# Designing a minibinder against a Robertmurraya DUF7878 domain-containing protein

Target sequence: MNPLRLEFKLHKYISVDRKLIKQRNGKLLVDIQGDFEMYIHNKCFFKEPSLALLELGVALTKWDRVRDFTYYTIEHDEREGPLLTFNNKGEKGWRLFSIWQLFESEDSLSIEMITTEVESFLQDLDEELVNTYGFNIEGFLNRKIGFFGI

Starting binder: MKKKRRKEERDLQGKIIEEFLKEYEKEIEEHKDNPDFVFTADYFLEAFREFRKAWYKEEEKEKQ

Structure prediction before any mutation:
Amino acid sequence: MNPLRLEFKLHKYISVDRKLIKQRNGKLLVDIQGDFEMYIHNKCFFKEPSLALLELGVALTKWDRVRDFTYYTIEHDEREGPLLTFNNKGEKGWRLFSIWQLFESEDSLSIEMITTEVESFLQDLDEELVNTYGFNIEGFLNRKIGFFGI
Amino acid sequence: MKKKRRKEERDLQGKIIEEFLKEYEKEIEEHKDNPDFVFTADYFLEAFREFRKAWYKEEEKEKQ
């Protein structure tokens, strides 16, 4: 059983400009918002009622699954620290950290536990993005250069 | 560091983002007929980081 659980809900009631969606415009990184919750052993480790979910999804998609993961959101001053990290502590396992964490996590998570839940979250987010806006994260990132005005 | 005053910090970051978006939307309009200029996710993030860096530099000057 995986002790890590990521949950989200897109704020679908927020209007997003269809012109930006067609363009796969980078402003969508801040326009696409939602609830985000992270649980470790059924305890709420981190909860944010308005998070840039596309921005987070892009960051997790680009993570190599091997080295430490660090996520700063443009919605918060990066000088105060990262919103989310996954840090490899060697034989002890991996530790989660957030400047908004509600408790200290243990160094006992495996990379397999983390990557399994991250992939599940990304799959769910992709489904919601497709259903709501007509693109998934890969399609958003791979928009070809030079198609504005065509 | 853990004693972050979330409300005050969100107000500041919200102001920075709002001002950035005004400039960003002007760029979109200025390049609307230029097919070689693409507003990708990477472009947006880099443009914002440069804008915020300049903002912080002005903050440091005001402290003197």

All structures and binding outcomes here are computed predictions, not measurements.

## The binder's central loop and flanking helices

Problem: Does Q13N/F39L/A41N reduce the starting binder's predicted affinity for the target?

Solution: Yes, predicted affinity falls sharply. A41 rests against target L29 and F140, whereas N41 leaves L29 and hydrogen-bonds to the target backbone. The binder shifts, residue 39 trades its backbone bond to target G26 for one to I145, and binder F44 leaves target I74. A polar group may suit this hydrophobic spot poorly, though no substitution is isolated. The start remains the running best.

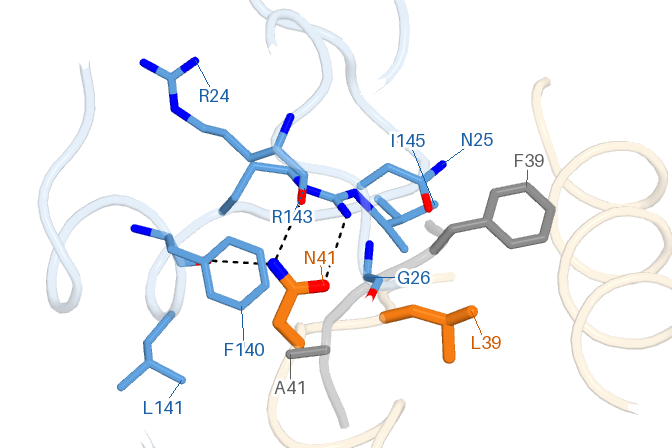
A41N and F39L near target G26, F140 and I145, with old side chains gray, new ones orange and target residues blue. These views use one predicted model apiece and draw its polar contacts as dashes; only those that persist from model to model count as bonds in the text.

Problem: True or false: relative to the running best, K2S/F39Q/Y56F/E59T is predicted to favor binding.

Solution: False; it is predicted to disfavor binding strongly, and no reliable complex emerges. Y56F removes the hydroxyl that probably makes the hydrogen bond to target D77, one possible cause among several.

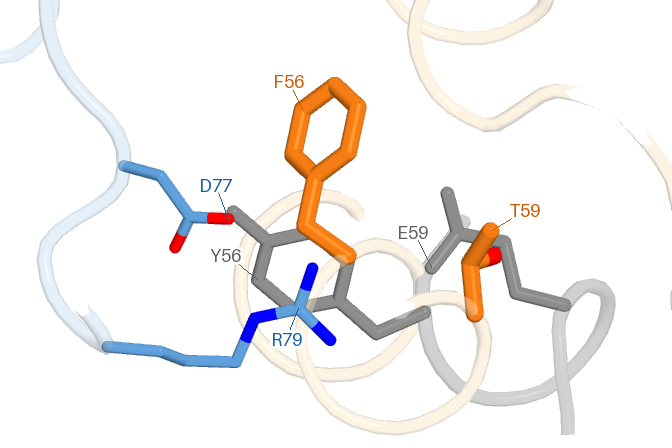
Y56F and E59T, overlaid on the earlier pose, near target D77 and R79.

Problem: Rank L21I/N34L/F39Y against the running best: which is predicted to bind more strongly?

Solution: The running best, by far. Its L21 lies against target K27, a fit that isoleucine's different branching might disturb, but the variant's placement is too uncertain to tell.

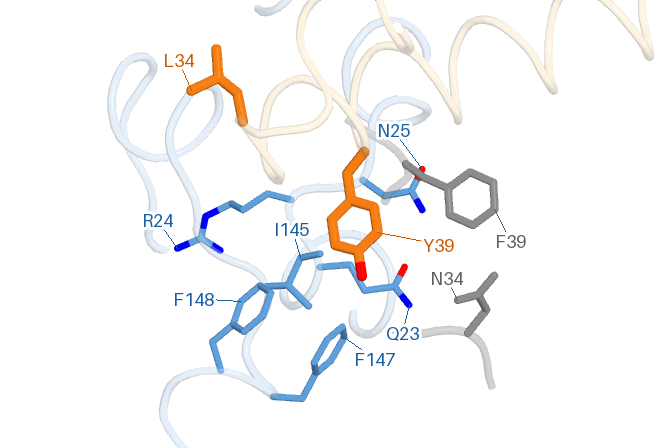
F39Y and N34L near target N25, I145 and F147.

Problem: Does R6V/Q13P/P35L/F39L reduce modelled affinity?

Solution: Yes, modelled affinity drops steeply, with no dependable binding geometry. Valine cannot reproduce the salt bridge from R6 to target E48, and proline at 13 probably distorts the first helix where it meets target I74, E75 and H76.

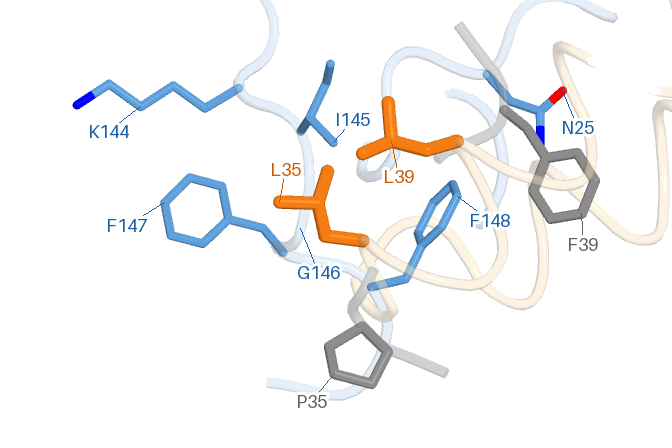
F39L and P35L, overlaid on the earlier pose, near target N25, I145 and F147.

Problem: True or false: Q13S/N34I/F44I/R52H is expected to favor binding.

Solution: False; expected binding is far weaker, and the binder cannot be placed reliably. In the running best, F44 spans target G26, K27, V30 and I74, while R52 pairs with target E78. The shorter replacements plausibly do neither job well.

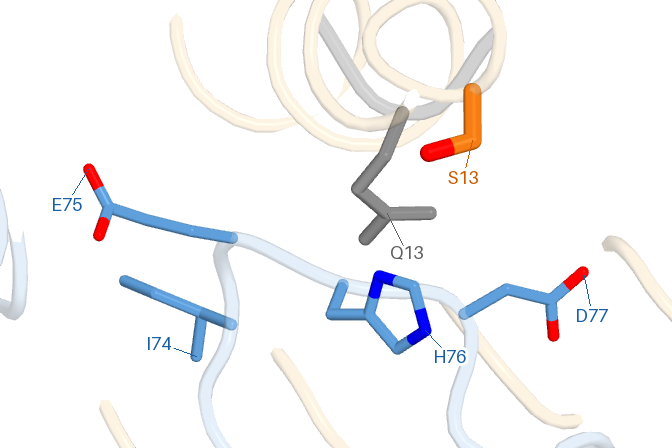
Q13S beside target I74, E75, H76 and D77.

Problem: Rank K4F/R6K/D42E against the running best: which binds more strongly in the prediction?

Solution: Neither; they look about equivalent, and the variant is set aside. Residue 4 leaves target E80, and residues 6 and 42 lose their salt bridges to target E48 and K62. New packing against target I74 and K27 may compensate.

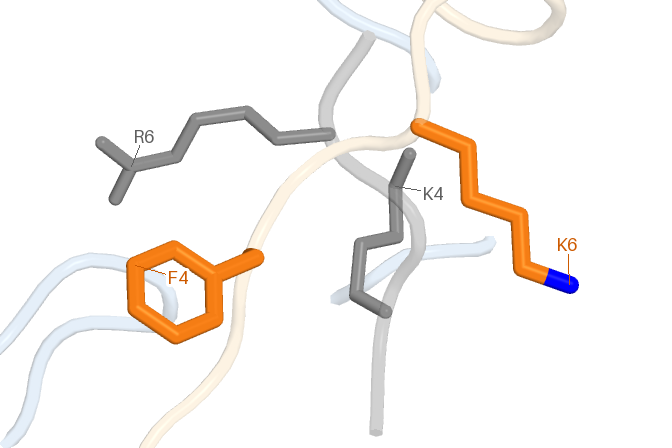
R6K and K4F, with the old binder overlaid on the new pose and no target residue close enough to draw.

Problem: Does R6K/V38S/F39P reduce predicted affinity?

Solution: No, predicted affinity increases, and this becomes the running best. P39 keeps the backbone hydrogen bond to target G26, and both it and binder Y24 now pack against target N25. Neither K6 nor S38 makes a lasting contact. Proline may stiffen the loop in a useful shape, although its contribution is not isolated.

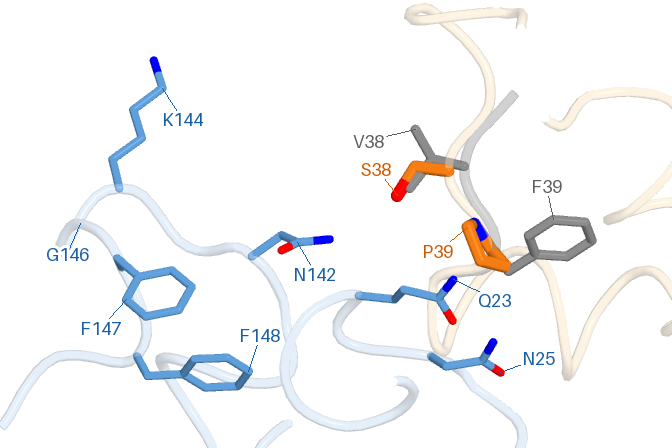
F39P and V38S near target Q23, N25 and N142.

## The hydrophobic face and its borders

Problem: True or false: relative to the running best, L12F/Q13E/L21Q/A41E is predicted to favor binding.

Solution: False; it is predicted to disfavor binding. E41 gains a salt bridge to target K62 but brings a charge against hydrophobic target L29, F140 and L141. E13 sits near the similarly negative target D77. These costs may outweigh the new ion pair.

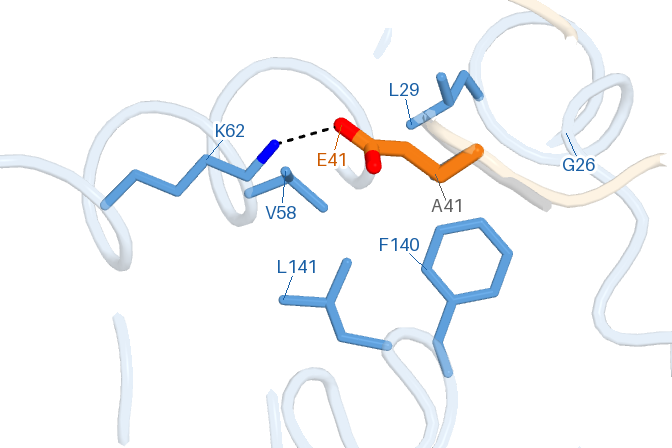
A41E among target L29, K62, F140 and L141.

Problem: Rank K4L/R5T/S38V against the running best: which has the higher computed affinity?

Solution: The running best does. Residues 4 and 5 have no stable target partner before or after, while V38 gains contact with target R143. Binder E9 approaches target D77, adding both a backbone hydrogen bond and possible repulsion, so the contacts give no clear explanation.

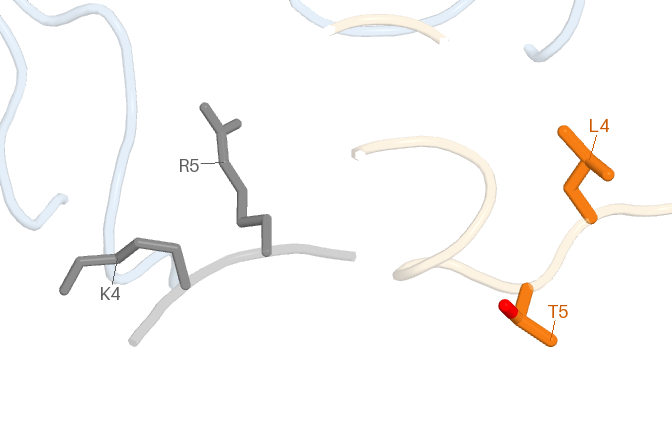
R5T and K4L, with the old binder overlaid on the new pose and no target residue within drawing range.

Problem: Does I17L/F44K/Y56P reduce modelled affinity?

Solution: Yes, modelled affinity falls greatly, leaving no trustworthy complex. Lysine puts a charge where the F44 ring covers target V30 and I74. Proline removes the Y56 side chain that meets target D77 and R79, and may also kink the second helix.

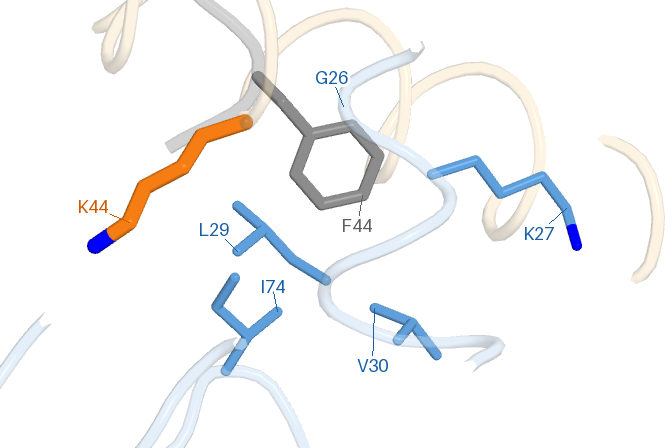
F44K near target G26, K27, V30 and I74.

Problem: True or false: H31N/S38V/P39Y is expected to favor binding.

Solution: False; expected binding weakens. Y39 keeps the bond to target G26 and touches target Q23 and N25, but binder Y24 loses its packing on N25. Residues 31 and 38 make no lasting contact. This fits the idea that S38 and P39 help through loop shape.

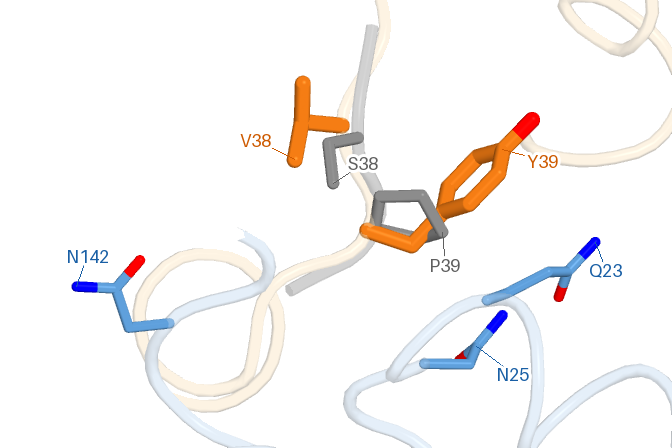
P39Y and S38V near target Q23, N25 and N142.

Problem: Rank K7L/T40S/F48L against the running best: which is predicted to bind more strongly?

Solution: The running best is predicted to be stronger. L48 still touches target I74, but binder F44 no longer does, and R52 loses its packing against target E78. Contacts at 7 and 40 change little, suggesting that the F48 ring supports the packing around it.

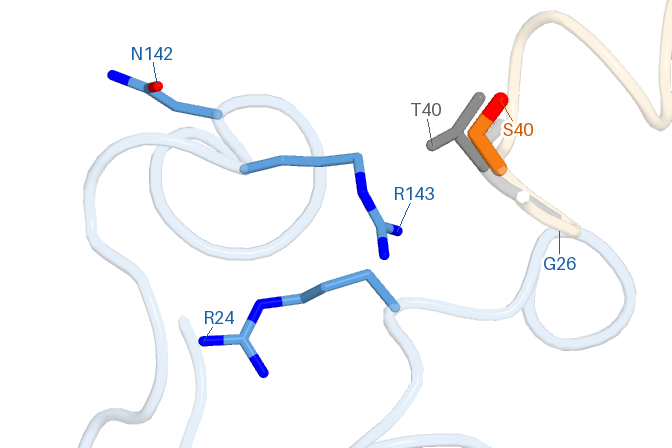
T40S near target R24, G26 and R143.

Problem: Does Q13M/L21E/E25R/R52Q reduce computed affinity?

Solution: Yes, computed affinity decreases. The binder shifts: residue 52 loses its salt bridge to target E78, residue 21 leaves target K27, and Y56 loses its hydrogen bond to target D77. R25 also sits near the positive target R143. Poorer charge matching may contribute.

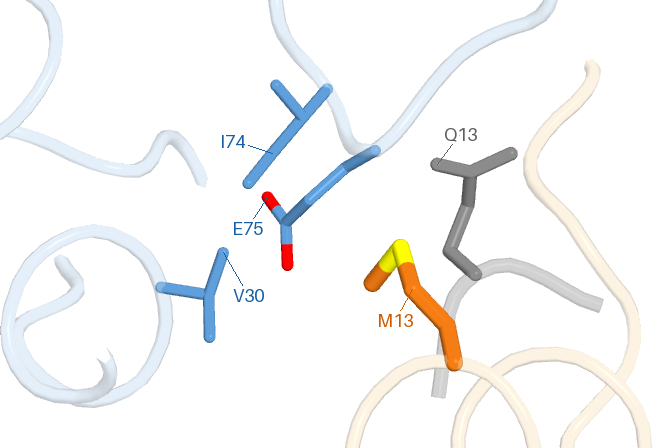
Q13M near target V30, I74 and E75, with the old binder overlaid on the new pose.

Problem: True or false: relative to the running best, K2I/I17T/F44Y is predicted to favor binding.

Solution: False; predicted binding is much weaker. I17 presses against target I74 and E75, whereas T17 only grazes I74. Y44 keeps the neighbors of F44 but adds a hydroxyl among them. Either substitution could make this patch too polar.

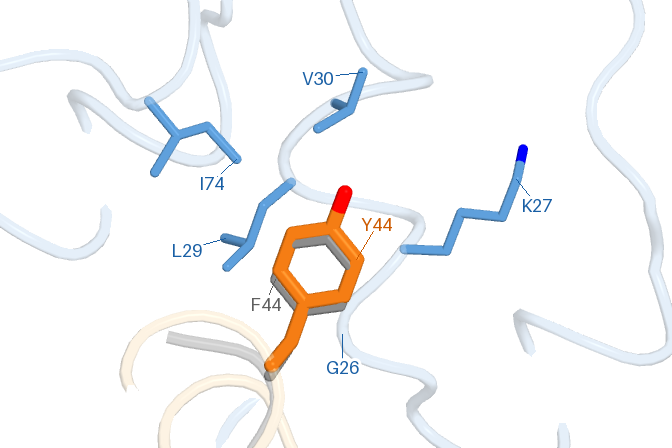
F44Y near target G26, K27, V30 and I74.

## The first helix and the target's acidic patch

Problem: Rank E9Q/R10K/T40S against the running best: which binds more strongly in the prediction?

Solution: The variant is predicted to be stronger and becomes the running best. Where E9 has no stable partner, Q9 lies against target H76 and E80 and hydrogen-bonds to E80. K10 and S40 only brush the target. Removing a negative charge beside an acidic surface is a likely, but unproven, reason.

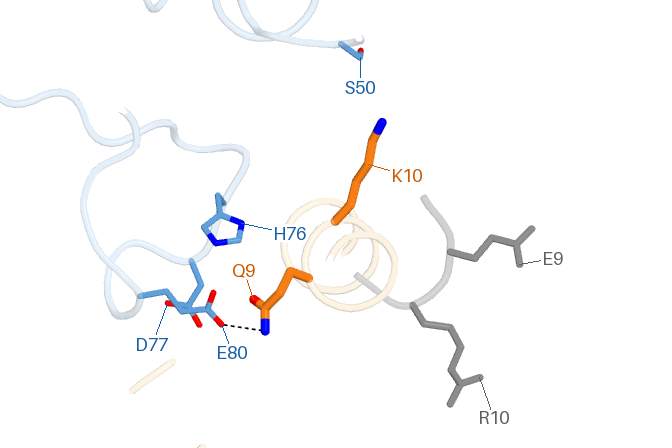
E9Q and R10K near target S50, H76, D77 and E80, with the old binder overlaid on the new pose.

Problem: Does K6V/Q13T/L21K reduce modelled affinity?

Solution: Yes, modelled affinity decreases sharply. In the current running best, K6 pairs with target E48 and rests on target W100; valine does neither. K21 gives up leucine's packing against target K27, perhaps through repulsion, and binder Y24 loses contacts with target N25 and G26.

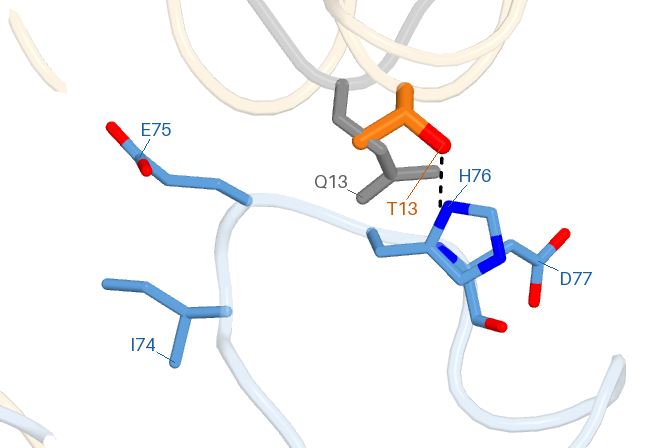
Q13T beside target I74, E75, H76 and D77.

Problem: True or false: R5T/K6R/Q13G/S40D is expected to favor binding.

Solution: True; expected binding improves, making this the running best. R6 keeps the contacts with target E48 and W100 and adds a hydrogen bond to the backbone of target K47, while binder K4 gains a salt bridge to target D77. These gains may offset the lighter contact at G13 and the lost bond from Q9 to target E80. Contacts at 5 and 40 are unchanged.

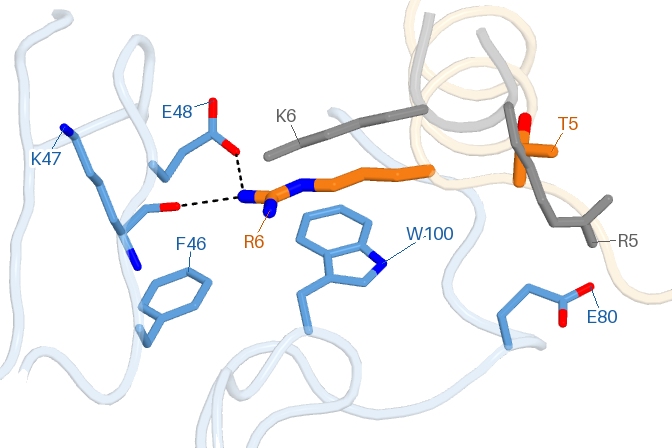
K6R and R5T near target K47, E48, E80 and W100.

Problem: Rank Q9A/G13Y/L45M against the running best: which has the higher computed affinity?

Solution: The running best does. A9 loses glutamine's contacts with target D77, E80 and W100, and M45 keeps target L29 but loses I74. Y13 lies along target I74 through D77, yet binder K10 and L12 lose their packing there, suggesting that the ring crowds its neighbors.

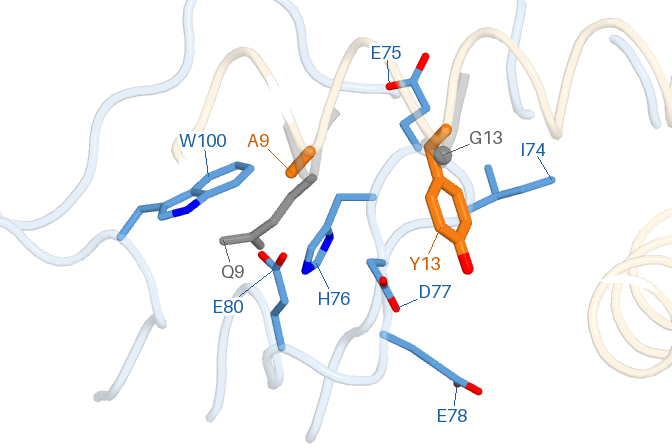
G13Y and Q9A near target I74, H76, D77, E80 and W100.

## The whole interface

The best design overall comes from the R5T/K6R/Q13G/S40D variant. It differs from the start by R5T/E9Q/R10K/Q13G/V38S/F39P/T40D and is predicted to bind far better, with a confidently modelled interface.

Final binder: MKKKTRKEQKDLGGKIIEEFLKEYEKEIEEHKDNPDFSPDADYFLEAFREFRKAWYKEEEKEKQ

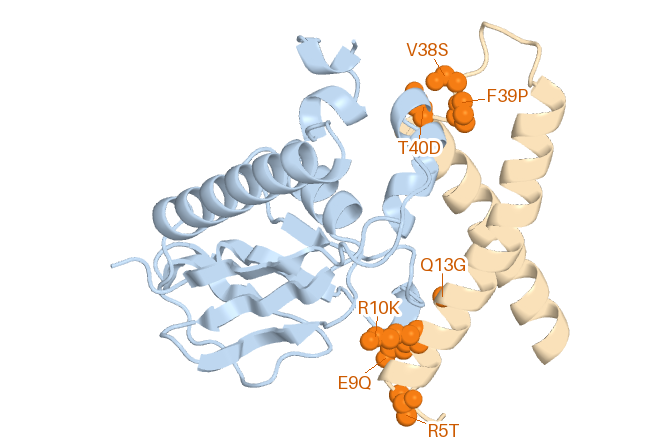
The final complex, with the target pale blue, the binder pale orange and side chains that differ from the start as orange spheres.

The predictions favor a hydrophobic center: binder I17, L21, A41, F44, L45 and F48 against target K27, L29, V30, I74 and F140. That means phenylalanines at 44 and 48, aliphatic side chains at 17, 21 and 45, and a small one at 41. In the loop, they favor serine at 38 with proline at 39, whose backbone bonds to target G26 while binder Y24 engages target N25.

Along the acidic surface, they favor a positive residue at 6 for target E48, arginine at 52 for target E78, tyrosine at 56 for target D77, and neutral glutamine at 9. Glycine suffices at 13.

Because substitutions come in groups, each preference is an inference. With that limit, the predictions favor keeping polar groups out of the hydrophobic center, acidic side chains away from positions 9 and 13, and proline out of the helices.